# Side-chain substitutions in a nanobody directed at ribosomal protein uS17

A surface that mixes charges, exposed backbone and aliphatic side chains poses a chemical problem: a binder must compensate each polar group it strips of water while fitting the nonpolar groups beside it. Such a site, built from loops and strands of the bacterial small ribosomal subunit protein uS17, was the target here.

Target sequence: MSTENTTEAPERNYRKTRRGYVVSDKMDKTVVVEVEDRVKHALYGKVMRRTTKVKAHDENNSVGVGDLVSIMETRPLAATKRWRVVEILEKAK

Starting nanobody (VHH): QLQLVESGGGLVQAGGSMRLSCAASRNDDLDSMGWHRQAPGKQRELVAKIRDERIRYADSVKGRFTISRDNTKNTVYLQMNSLKVEDTAVYYCAANRLYSPDAYWGQGTQVTVSS

Modelled complex:
């Protein structure tokens, strides 16, 4: 593995992305992100909104509670960690 | 081009104090600054991070370490008090980019706490 203190560009392989607010940053290199999913009701076609919490990897401990982030699906890093932070869209106030 | 210059490490007796400093050569595009450490045989872990006025400490250092930042000098400090042998590690300064999870890293400075 090559480790550098320079800019590192991630490879894009058409992996799924989501966005959401960080609700916990208490774990080292791991944040909990609340992601809104939209689910269409089968009979009525209404868009329903549902939130779920996912763990996302934050290698550099870069994000904090209240940040709006973009997360990308990744190979499992732990049993419950399948996402990584790829962008900070808005900083918490 | 951005460089983080660390200073202040060395040898100290348990119970003693030490202050680390880290200066960034530029301040454009920076968000948070902080300190991480890596002890032999362990993974690098967060010690303290400061963004604006928000501060986060690792549980193992709360009450003993204090992070502060002088934005006019683009410098972050780590005041380490009541040092324990388990605080022995290489301490790395990190500066996070605005709107990115990427970070710049310093070269590291050795802190050794002897009993």
């Amino acid at each position: 593995m090559s480790t550098e203190n320079t800019t590192e560009a991630p490879e894009r392989n058409y992996r799924k992305t989501r966005r959401g607010y960080v609700v916990s940053d208490k774990m080292d290199k791991t944040v909990v992100v609340e992601v809104e999913d939209r689910v269409k009701h089968a009979l009525y076609g209404k868009v329903m909104r549902r939130t779920t919490k996912v763990k996302a990897h934050d290698e550099n401990n870069s994000v904090g509670v209240g940040d709006l982030v973009s997360i990308m699906e990744t190979r499992p890093l732990a049993a419950t960690k399948r996402w990584r932070v790829v962008e900070i869209l808005e900083k918490a106030k | 081009q951005l460089q983080l210059v660390e200073s202040g490490g060395g040898l100290v007796q348990a119970g003693g104090s030490m202050r680390l400093s880290c200066a960034a050569s530029r301040n454009d595009d920076l968000d948070s600054m902080g300190w991480h450490r890596q002890a032999p045989g362990k993974q690098r872990e967060l010690v303290a991070k400061i963004r604006d006025e928000r501060i986060r400490y690792a549980d193992s250092v709360k009450g003993r370490f204090t992070i502060s930042r002088d934005n006019t000098k683009n410098t972050v400090y780590l005041q380490m008090n009541s040092l324990k042998v388990e605080d022995t590690a290489v301490y790395y300064c990190a500066a996070n980019r605005l709107y990115s999870p990427d970070a710049y890293w310093g070269q590291g400075t050795q802190v050794t706490v002897s009993s």

All structures were modeled, so every effect on binding is a prediction rather than a measurement. Each trial altered the baseline, meaning the best design up to that point. Numbering is sequential along each chain and follows no antibody scheme.

## 1. S100W

The CDR3 substitution S100W was predicted to destabilize the complex greatly. Binder Ser100 had only grazed target Ser62 and Ile88, yet the variant could not be placed reliably. The indole may have been too large for this position.

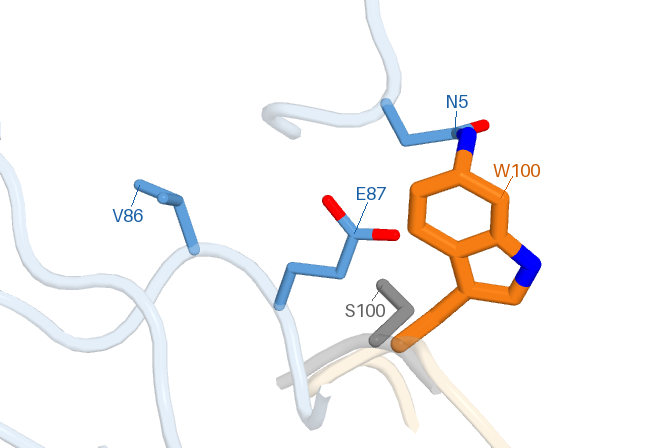
S100W, with the old side chain in gray, the new one in orange and target Asn5, Val86 and Glu87 in blue. The close-ups each come from a single predicted structure, whose polar contacts are dashed; the text follows the consensus of the predictions, so the two can differ.

## 2. D31Q, R54Y and R56T

Together, D31Q, R54Y and R56T were strongly disfavored by the calculation. Binder Asp31 had formed a salt bridge with target Lys91, while the arginines had hydrogen-bonded to the target backbone, Arg54 at Val65 and Arg56 at Asp25 and Met27. No dependable binding mode emerged, possibly because several polar anchors were replaced at once.

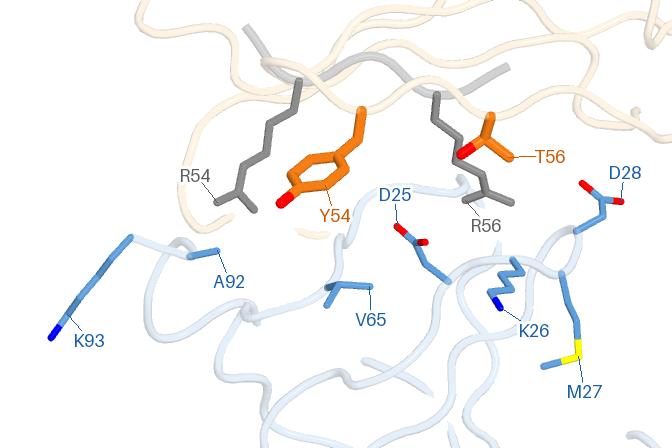
R56T and R54Y, with target Asp25, Met27 and Val65.

## 3. P101A

P101A was predicted to diminish binding. Binder Pro101 had rested against target Val85 and Val86, with backbone hydrogen bonds to target Asn60 and Ser62. The variant's placement was uncertain, perhaps because alanine offers less nonpolar surface and less rigidity.

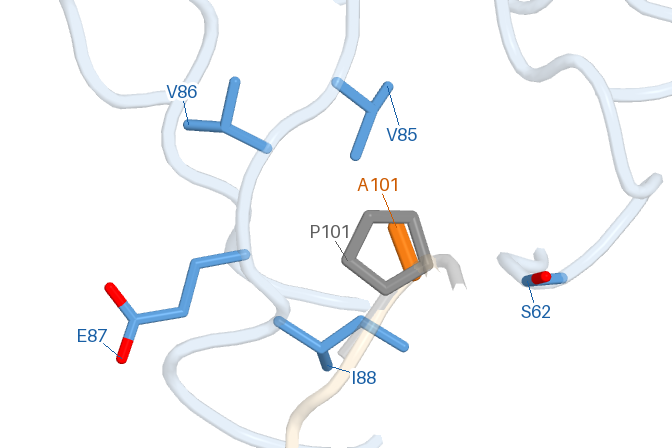
P101A, with target Ser62, Val85, Val86 and Ile88.

## 4. S100T

S100T was predicted to stabilize the complex and was carried into the baseline. Like serine, binder Thr100 only brushed target Ser62 and Ile88, so the contacts did not explain the gain.

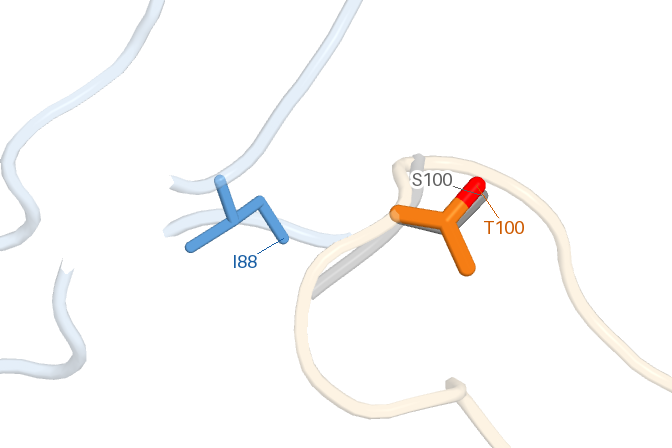
S100T, with target Ile88.

## 5. R51Y, R56K and T100W

Combining R51Y, R56K and T100W was predicted to diminish binding sharply. Binder Arg51 had paired with target Asp67 and contacted target Lys91 and the Ser62 backbone; binder Arg56 had bonded to the target backbone at Asp25 and Met27. The variant lacked a reliable orientation. Tryptophan at position 100 had done the same alone, leaving the cost of replacing the arginines unresolved.

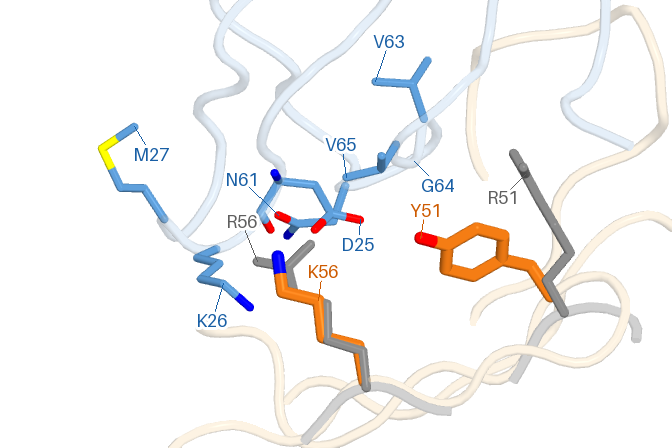
R51Y and R56K, superimposed on the baseline's pose, with target Asp25, Met27, Asn61 and Val65.

## 6. P101F

The calculation strongly disfavored P101F. Proline's fit against target Val85 and Val86 gave way to an ill-defined complex. Phenylalanine is also nonpolar, which suggested that size or shape mattered here.

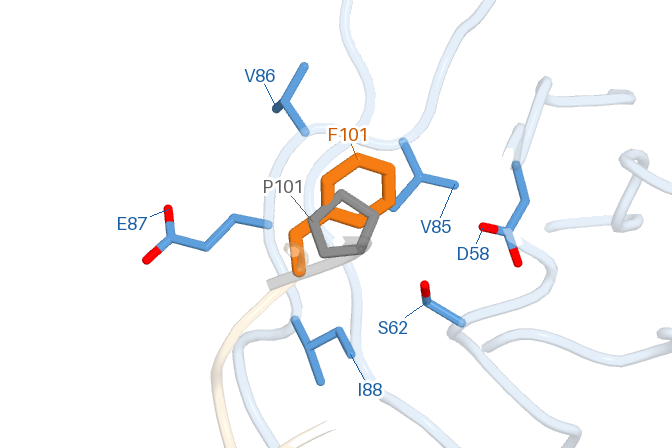
P101F, with target Ser62, Val85, Val86 and Ile88.

## 7. R54Y, R56I and P101Y

R54Y, R56I and P101Y were predicted to destabilize the complex severely. The binder gave up two arginines that had bonded to target backbone and the proline that had covered two target valines, and no trustworthy arrangement was found. This was consistent with a poor fit for aromatics at position 101, although any of the three could have contributed.

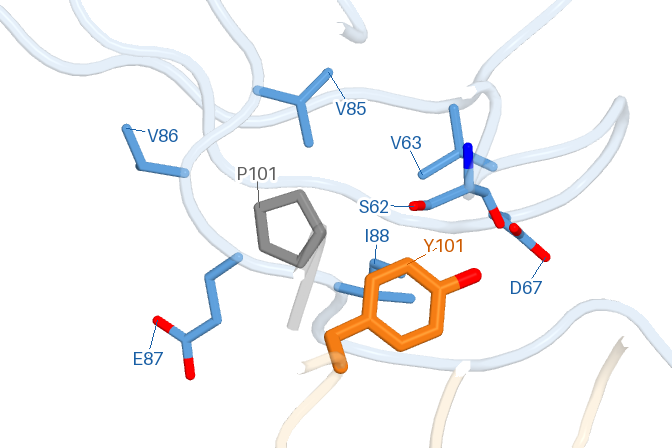
P101Y, superimposed on the baseline's pose, with target Ser62, Val85, Val86 and Ile88.

## 8. T100S, P101T and D102A

The set T100S, P101T and D102A was disfavored. Binder Thr101 lay against target Ile88 instead of the valines, keeping the backbone bond to target Asn60 but not to Ser62. Positions 100 and 102 remained marginal contacts, and binder Trp105 lost its packing with target Asn60. Reversing S100T may also have contributed.

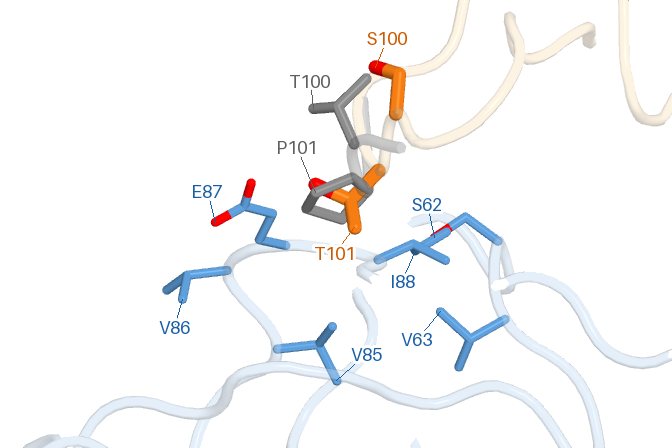
P101T and T100S, with target Ser62, Val85, Val86 and Ile88.

## 9. N96T, R97Y and P101I

With N96T, R97Y and P101I, binding was predicted to diminish. Binder Ile101 kept proline's contacts and added target Glu87 and Ile88. However, binder Thr96 lost asparagine's hydrogen bond and packing with target Ser62, and neither residue at position 97 engaged the target steadily. Those two substitutions may have outweighed the broader packing.

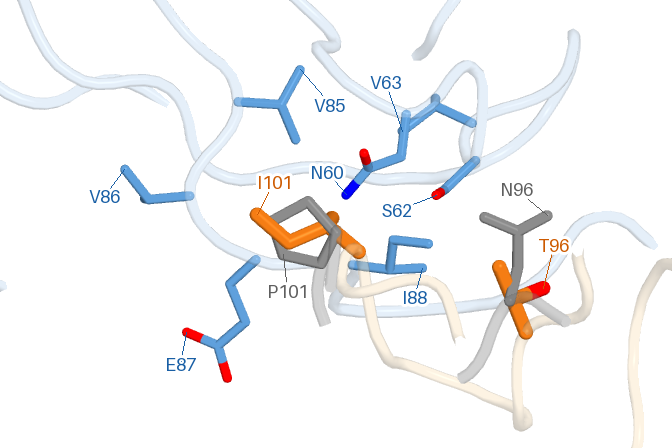
P101I and N96T, with target Asn60, Ser62, Val85, Val86 and Ile88.

## 10. D29G, S32M and P101I

D29G, S32M and P101I were predicted to boost binding greatly, and all three joined S100T in the baseline. Binder Ile101 preserved proline's contacts while reaching target Ile88. In CDR1, Met32 gained packing against target Ser62, whereas position 29 still made no lasting contact. Binder Lys49 and Arg56 formed salt bridges with target Asp25, the arginine giving up its backbone bonds. Added packing and charge pairing plausibly helped, but no single substitution could be credited.

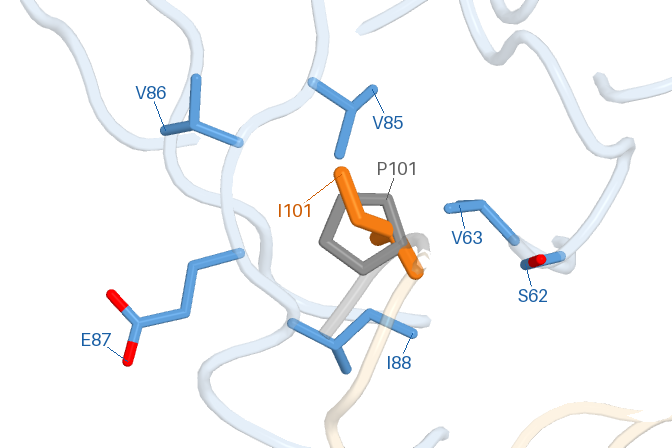
P101I, with target Ser62, Val85, Val86 and Ile88.

## 11. R51K, R54W and Y99M

The combination of R51K, R54W and Y99M was heavily disfavored. Binder Lys51 retained the salt bridge to target Asp67, and binder Met99 spread across target Ile88 through Lys91, where tyrosine had met only Glu90. Binder Trp54, however, lost arginine's hydrogen bond to the backbone of target Val65, a possible source of the penalty.

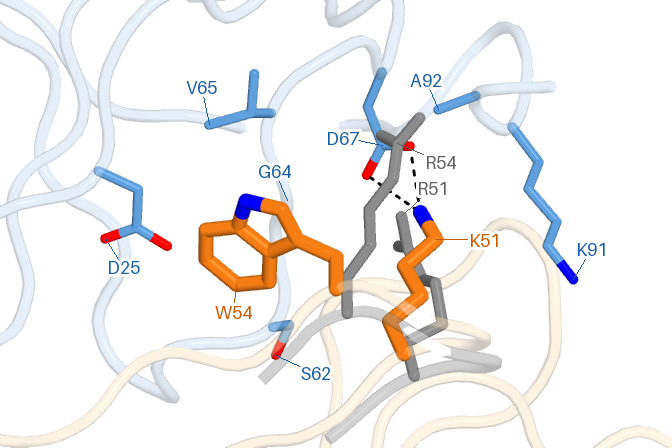
R51K and R54W, with target Val65, Asp67 and Lys91.

## 12. D31F, M32G and D52M

For D31F, M32G and D52M, a large destabilization was predicted. Binder Asp31 and Asp52 had both formed salt bridges with target Lys91. These vanished, as did the contact of binder Met32 with target Ser62. The new phenylalanine lay against target Ile88 and Lys91, but apparently could not compensate.

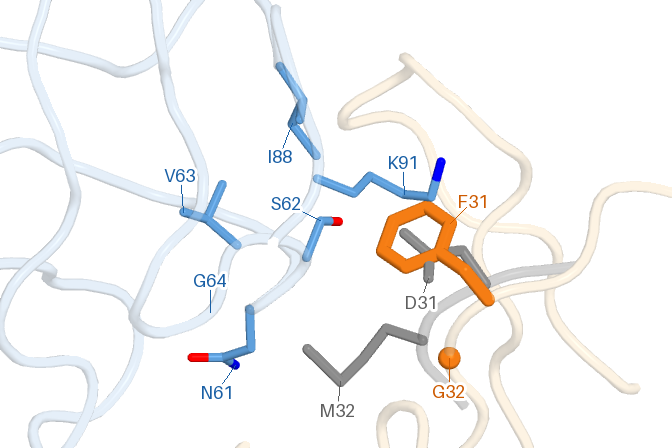
D31F and M32G, with target Ser62, Ile88 and Lys91.

## 13. L98W

L98W was disfavored by the calculation. Binder Leu98 had skimmed target Lys91, and tryptophan added only a glancing contact with target Ile88. The positive charges of binder Arg51 and target Lys91 were no longer close, so the contacts offered no clear reason for the decline.

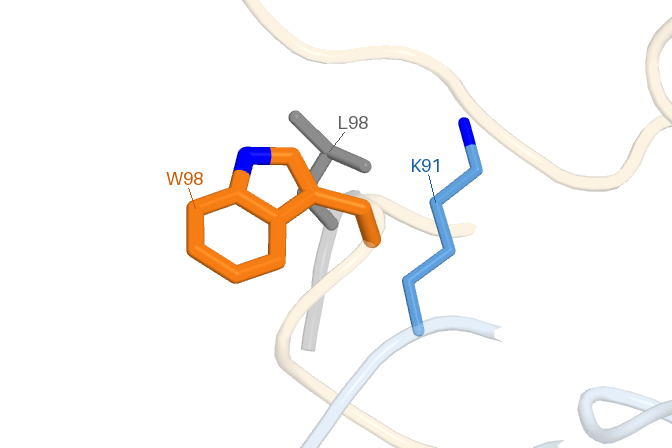
L98W, with target Lys91.

## 14. D52W, N96Q and T100L

Introducing D52W, N96Q and T100L was predicted to diminish binding greatly. Binder Gln96 gained a hydrogen bond to target Ser62 and binder Leu100 stayed peripheral, but Trp52 made no stable contact where aspartate had paired with target Lys91. Losing that salt bridge was a plausible cause, alongside lost packing between binder Trp105 and target Asn60.

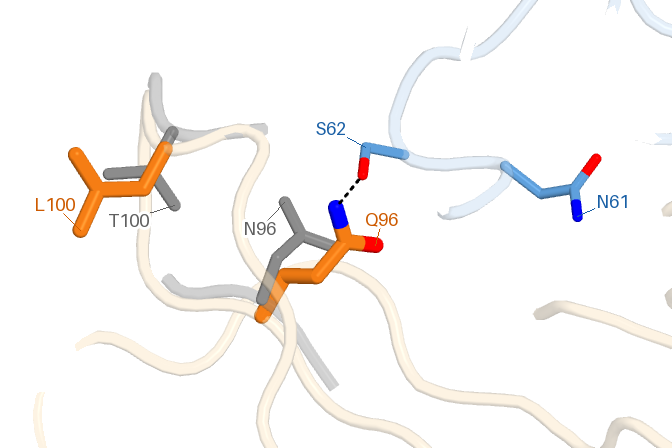
N96Q and T100L, with target Asn61 and Ser62.

## 15. D31W, R51Q and D102L

D31W, R51Q and D102L were strongly disfavored as a group. Binder Trp31 traded the salt bridge to target Lys91 for packing against that lysine and target Asp67. Binder Gln51 offered Asp67 a hydrogen bond in place of a salt bridge, and position 102 lost its faint contact with target Asn60. Neutral partners seemed to serve these target charges poorly.

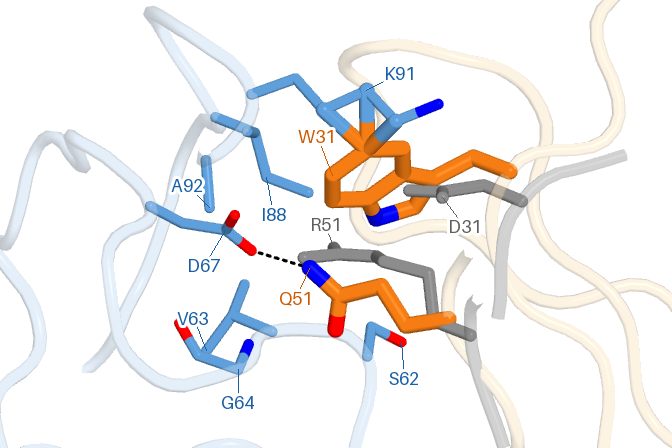
R51Q and D31W, with target Asp67 and Lys91.

## 16. D31N, D52G and N96T

The substitutions D31N, D52G and N96T were predicted to destabilize the complex. Binder Thr96 maintained packing with target Ser62, but both salt bridges to target Lys91 disappeared, and binder Ile101 no longer packed against target Ile88. Because asparagine resembles aspartate in size, the result hinted at a role for charge, without isolating it.

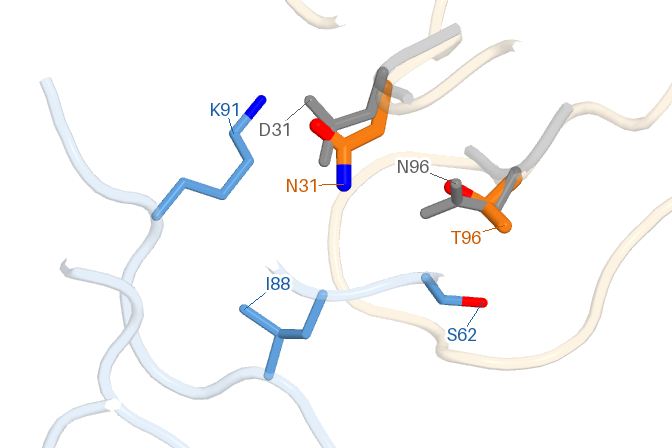
D31N and N96T, with target Ser62, Ile88 and Lys91.

## The resulting design and the target's preferences

The best design came from trial 10 and carried D29G, S32M, S100T and P101I. The calculation strongly favored it over the starting nanobody, and its interface was predicted with confidence.

Final sequence: QLQLVESGGGLVQAGGSMRLSCAASRNDGLDMMGWHRQAPGKQRELVAKIRDERIRYADSVKGRFTISRDNTKNTVYLQMNSLKVEDTAVYYCAANRLYTIDAYWGQGTQVTVSS

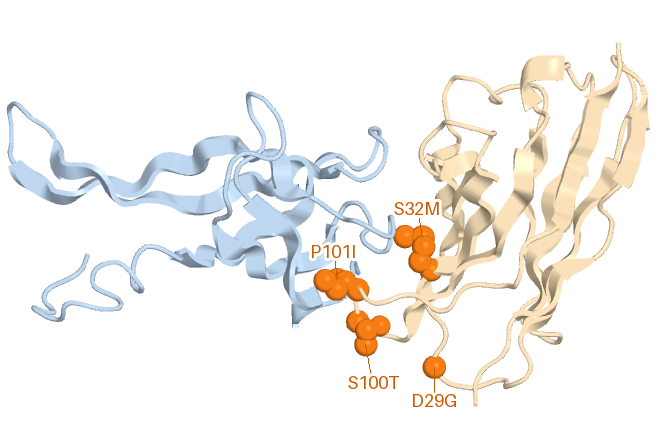
The whole final complex, with the target in pale blue, the binder in pale orange and side chains that differ from the start as orange spheres.

The predictions favored a binder that complemented the site's charges: acidic residues at binder positions 31 and 52 for target Lys91, a basic residue at 51 for target Asp67, and basic residues at 49 and 56 for target Asp25. Binder Arg54 donated a hydrogen bond to the target backbone at Val65. Unvaried framework residues His36, Arg44, Leu46 and Trp105 engaged the target loops at Asp28, Lys29, Asn60 and Asn61.

At binder position 101, the favored side chain was aliphatic and medium-sized, with isoleucine covering target Val85, Val86 and Ile88 while its backbone bonded to target Asn60 and Ser62. Binder Met32 and Asn96 packed against that serine, and threonine was preferred at position 100.

The predictions argued against aromatics or alanine at 101, tryptophan at 98 or 100, and trading salt bridges or backbone hydrogen bonds for hydrophobic bulk, although the evidence on charged residues came entirely from combined substitutions.